Scientist: The target is a putative nucleotidyltransferase from Bacteroidota, and the binder is an antibody Fv, numbered sequentially along each chain.

Target: MEIINIHTKTLERLCQKYSVKRMYVFGSVTTPLFTQESDLDFLIDFDDKLDFATYANNFFLLQEELSNLFHRKIDLITEKSLRNPYLIESINASKKMIYGSE

Starting antibody: VH: QVHLEESGGGLVKPGGSLRLSCVASGFTFSSYSMSWIRQAPGKGLEWLSYINPDSDHISNADSMKGRFTISRDNARSSLYLQVHSLRVEDTAVYYCARILFLKSKNSEYFDHWGQGTLVTVSS VL: QSALTQPPSASGTPGQRVTISCSGSSSNILFYSVHWYQQLPGTAPKLLIYSNNNRPSGVPDRFSGSRSGTSASLAISGLRSEDEADYYCAAFDFLLDGHVFGTGTKVTVL

What is the site like?

Colleague: The light chain covers a hydrophobic helical patch around target F52, Y55, A56 and F59 and reaches S81 and R83. Heavy CDR-H3 runs past target D75, I77 and N84. All structures and binding effects here are computed predictions, not measurements.

Scientist: Tell me whether heavy K105I with light Y32L binds better or worse than the starting design.

Colleague: Far worse, as predicted. Heavy K105 forms a salt bridge with target D75, and light Y32 hydrogen-bonds to the backbone of target S81. Neither aliphatic replacement can supply those side-chain bonds, and no reliable pose emerges. The start remains the parent.

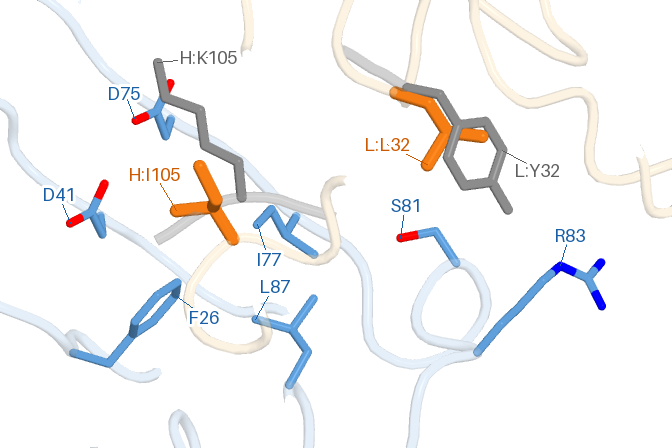
Heavy K105I and light Y32L overlaid on the parent's pose near target D75 and S81, with old side chains gray, new ones orange and target residues blue. Throughout, dashed lines are the polar contacts of just the one model drawn; the text goes by what most predictions agree on, which may be fewer bonds.

Scientist: What's the verdict on heavy L102Y with heavy N106W?

Colleague: Unfavourable, with much weaker predicted binding. Heavy L102 only grazes target L87, while N106 rests on target I77 and hydrogen-bonds to S81. Two bulky rings may crowd the loop, though the variant has no dependable pose to check.

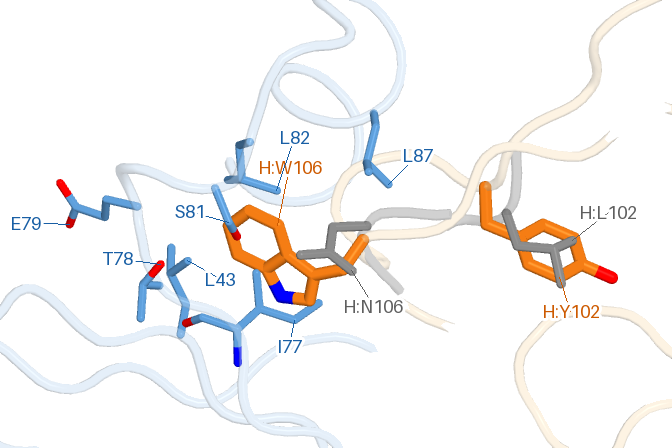
Heavy L102Y and N106W overlaid on the parent's pose near target I77, S81 and L87.

Scientist: Characterise the outcome of heavy S104L with heavy N106G.

Colleague: Severely impaired binding in the model. Heavy S104 lies close to target F26, D41 and D75, where leucine might not fit, and glycine removes the amide at 106. With the pose uncertain, either could be responsible.

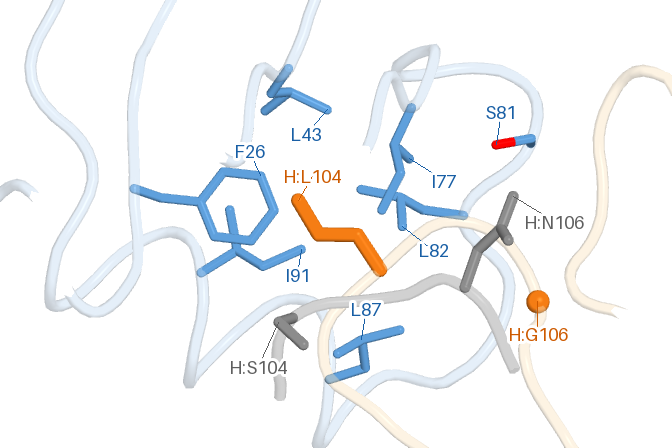
Heavy S104L and N106G overlaid on the parent's pose near target F26, I77 and S81.

Scientist: Is light F92L with light D97S better or worse than the parent?

Colleague: Predicted to be far worse. Both original residues hold target R83, F92 with its ring and D97 with a salt bridge. Removing ring and charge together plausibly releases the arginine, and no convincing pose remains.

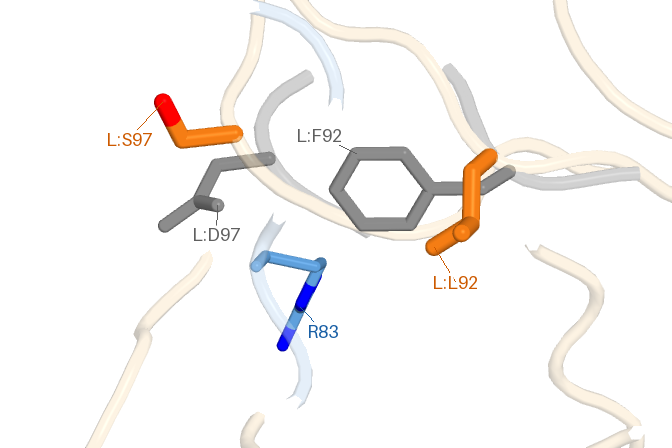
Light F92L and D97S beside target R83.

Scientist: What's the verdict on heavy K103L?

Colleague: Neutral, with predicted binding about unchanged. The lysine brushes the target, whereas leucine packs against target Y86 and L87, and heavy N106 gains contacts too. The extra packing brings no evident benefit, so the parent stays.

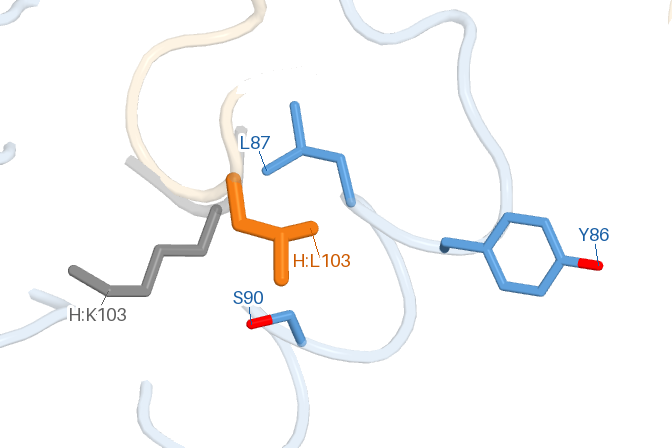
Heavy K103L beside target Y86, L87 and S90.

Scientist: How would you characterise heavy S104T?

Colleague: Improved binding is predicted. Like serine, threonine only skims target F26, D41, I77 and L87. However, heavy K103 gains a backbone hydrogen bond to target S90, and heavy K105 a salt bridge to target D41. The added methyl may steady the loop for its neighbours. This becomes the parent.

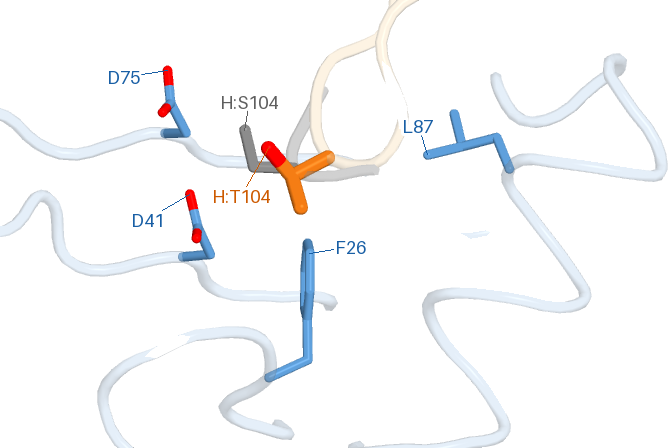
Heavy S104T among target F26, D41, D75 and L87.

Scientist: Tell me whether heavy F101N with heavy L102M does better or worse.

Colleague: Neither; computed binding looks about equal. Asparagine still lies against target N84, and M102 adds a backbone hydrogen bond to it. The bond to target S90 and some packing on D75 and F52 disappear, perhaps cancelling that gain. The parent stays.

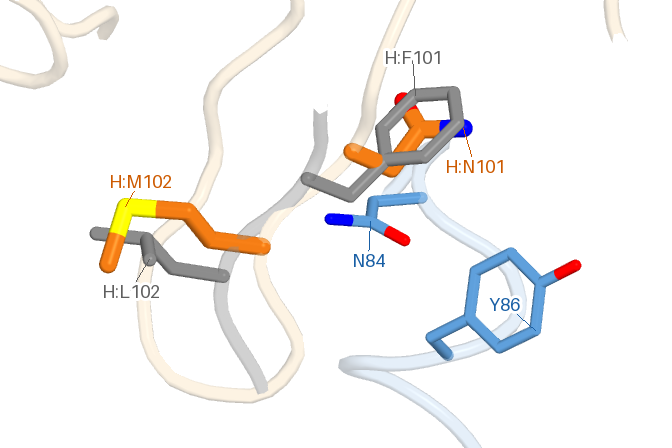
Heavy F101N and L102M near target N84 and Y86.

Scientist: What's the verdict on light L30A with light F92M?

Colleague: Strongly unfavourable in the prediction, with no trustworthy pose. Light L30 nestles against target A56, F59 and F60, which alanine is probably too short to span. Methionine also removes the ring beside target R83, so the causes are entangled.

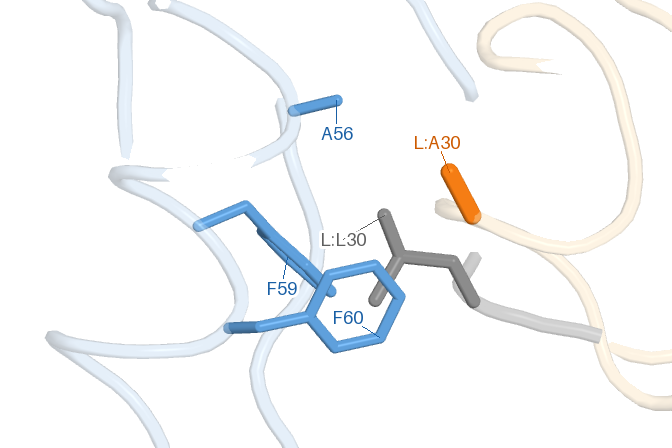
Light L30A beside target A56, F59 and F60.

Scientist: Characterise light L30V with light Y32W.

Colleague: Greatly impaired predicted binding. Valine shortens the reach toward target F59 and F60, while tryptophan replaces the tyrosine that bonds to target S81 with a larger ring lacking its hydroxyl. Either might explain why the model cannot settle on a pose.

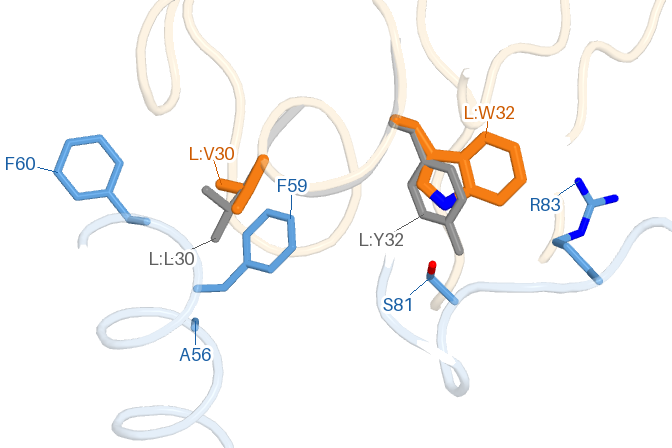
Light L30V and Y32W overlaid on the parent's pose near target F59, F60 and S81.

Scientist: Does heavy F101L with light F31T come out better or worse?

Colleague: Worse, the model predicts. Heavy L101 keeps the contact with target N84. Light T31 trades packing on target F52, Y55, F59 and T78 for a hydrogen bond to Y55. New bonds form to target R83 and N84, while the one to S90 goes. The lost aromatic packing is the likelier cause, and the parent stays.

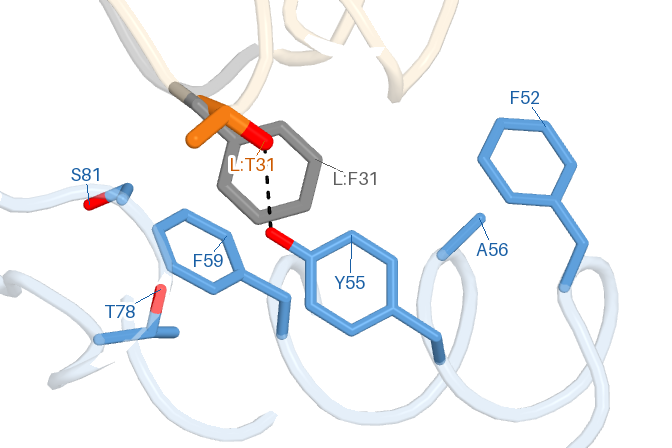
Light F31T beside target F52, Y55, F59 and T78.

Scientist: What's the verdict on heavy S33D with light N53S?

Colleague: Favourable: predicted binding improves. Heavy 33 has no stable target contact either way, and light S53 keeps the asparagine's hydrogen bond to target K73, so direct contacts don't explain it. Elsewhere, heavy F101 meets target P85 and the backbones of heavy L102 and K105 bond to target N84, while bonds to S90 and S81 are lost. Both mutations enter the parent.

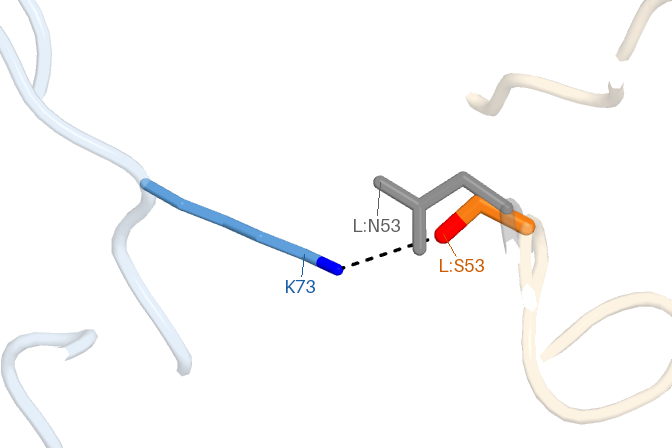
Light N53S beside target K73.

Scientist: Characterise the outcome of heavy N106S with light Y32D.

Colleague: Binding is predicted to be badly impaired. Both original residues bond to the backbone of target S81, with heavy N106 also packing on target I77, L82 and L87, and light Y32 on R83. The shorter replacements may not reach, and the pose becomes unreliable.

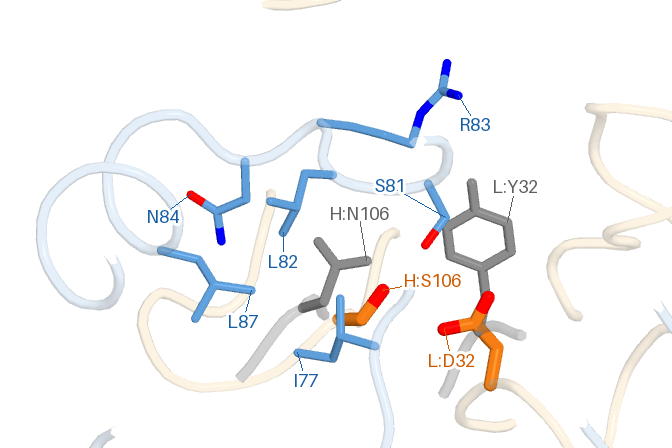
Heavy N106S and light Y32D around target S81, L82 and R83.

Scientist: Tell me whether heavy L102T with light F92W is better or worse.

Colleague: Neither; predicted binding is similar. Heavy T102 keeps the bond to target N84, which uses only its backbone, and light W92 still presents a ring to target R83. Bonds to target S90 and S81 return, packing on L82 goes, and the parent stays.

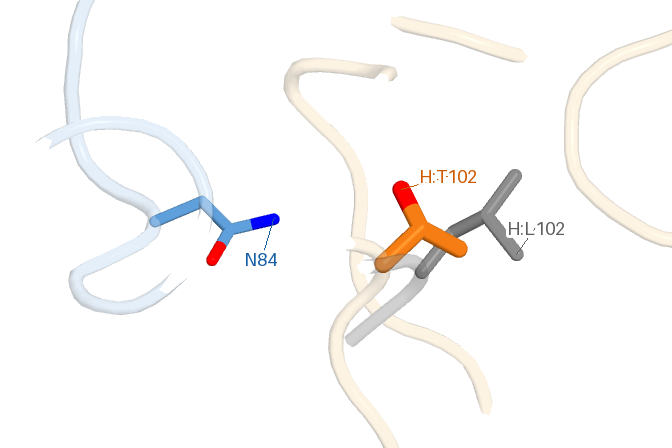
Heavy L102T beside target N84.

Scientist: What's the verdict on heavy L102H with light P56A?

Colleague: Favourable, with stronger binding expected. Heavy H102 loses the bond to target N84 and just grazes L87, and light 56 makes no lasting contact before or after. Heavy T104 now packs on target F26, and the S90 and S81 bonds return. Meanwhile, heavy K105 loses its links to target D41 and N84, and heavy F101 leaves P85. The loop may sit better, but neither mutation can be credited alone. Both carry forward.

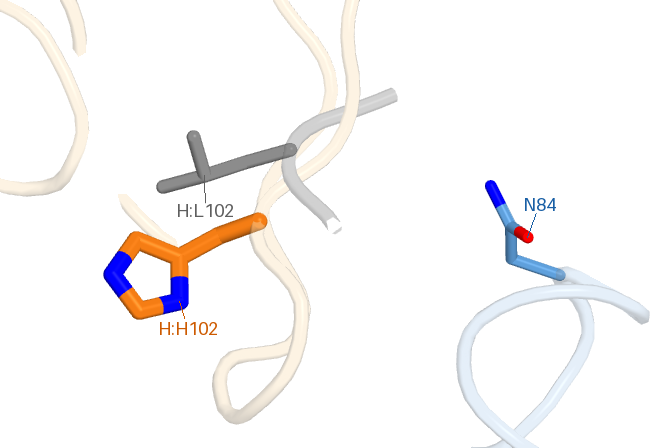
Heavy L102H near target N84.

Scientist: Characterise heavy F101Y with light F31N.

Colleague: Sharply impaired binding is predicted. Heavy Y101 keeps target N84 and Y86 and adds P85. Light N31 abandons target F52, Y55, A56 and F59 for S81. The pose shifts, and CDR-H3 loses contacts with target S90, F26 and D75. A small polar residue again seems ill-suited to the hydrophobic patch, so the parent stays.

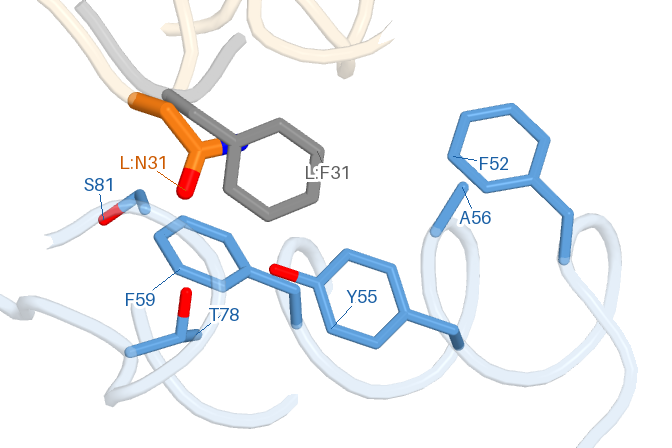
Light F31N near target F52, Y55, F59 and S81.

Scientist: Which design is best overall?

Colleague: The one carrying heavy S33D, L102H and S104T with light N53S and P56A. It is predicted to bind far better than the start, with a confidently modelled interface.

Final antibody: VH: QVHLEESGGGLVKPGGSLRLSCVASGFTFSSYDMSWIRQAPGKGLEWLSYINPDSDHISNADSMKGRFTISRDNARSSLYLQVHSLRVEDTAVYYCARILFHKTKNSEYFDHWGQGTLVTVSS VL: QSALTQPPSASGTPGQRVTISCSGSSSNILFYSVHWYQQLPGTAPKLLIYSNSNRASGVPDRFSGSRSGTSASLAISGLRSEDEADYYCAAFDFLLDGHVFGTGTKVTVL

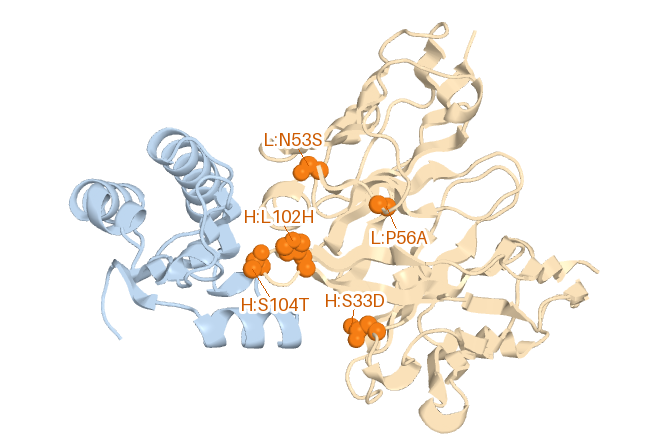
The final complex, with the target pale blue, the antibody pale orange and side chains that differ from the start as orange spheres.

Scientist: What does this target want from a binder?

Colleague: The predictions favour large hydrophobic side chains on its helical patch: light L30 and F31, with F94 beside target F52. They favour an aromatic ring at light 92 against target R83, light Y32 and heavy N106 bonding to target S81, and a positive charge at heavy 105 for target D75. Threonine is preferred to serine at heavy 104, while heavy 101 to 103 tolerate some variety.

They disfavour shrinking light 30 or 31, replacing light Y32 or heavy N106, and stripping target R83 of both ring and charge. Those warnings come from paired mutations, so each position's share is uncertain.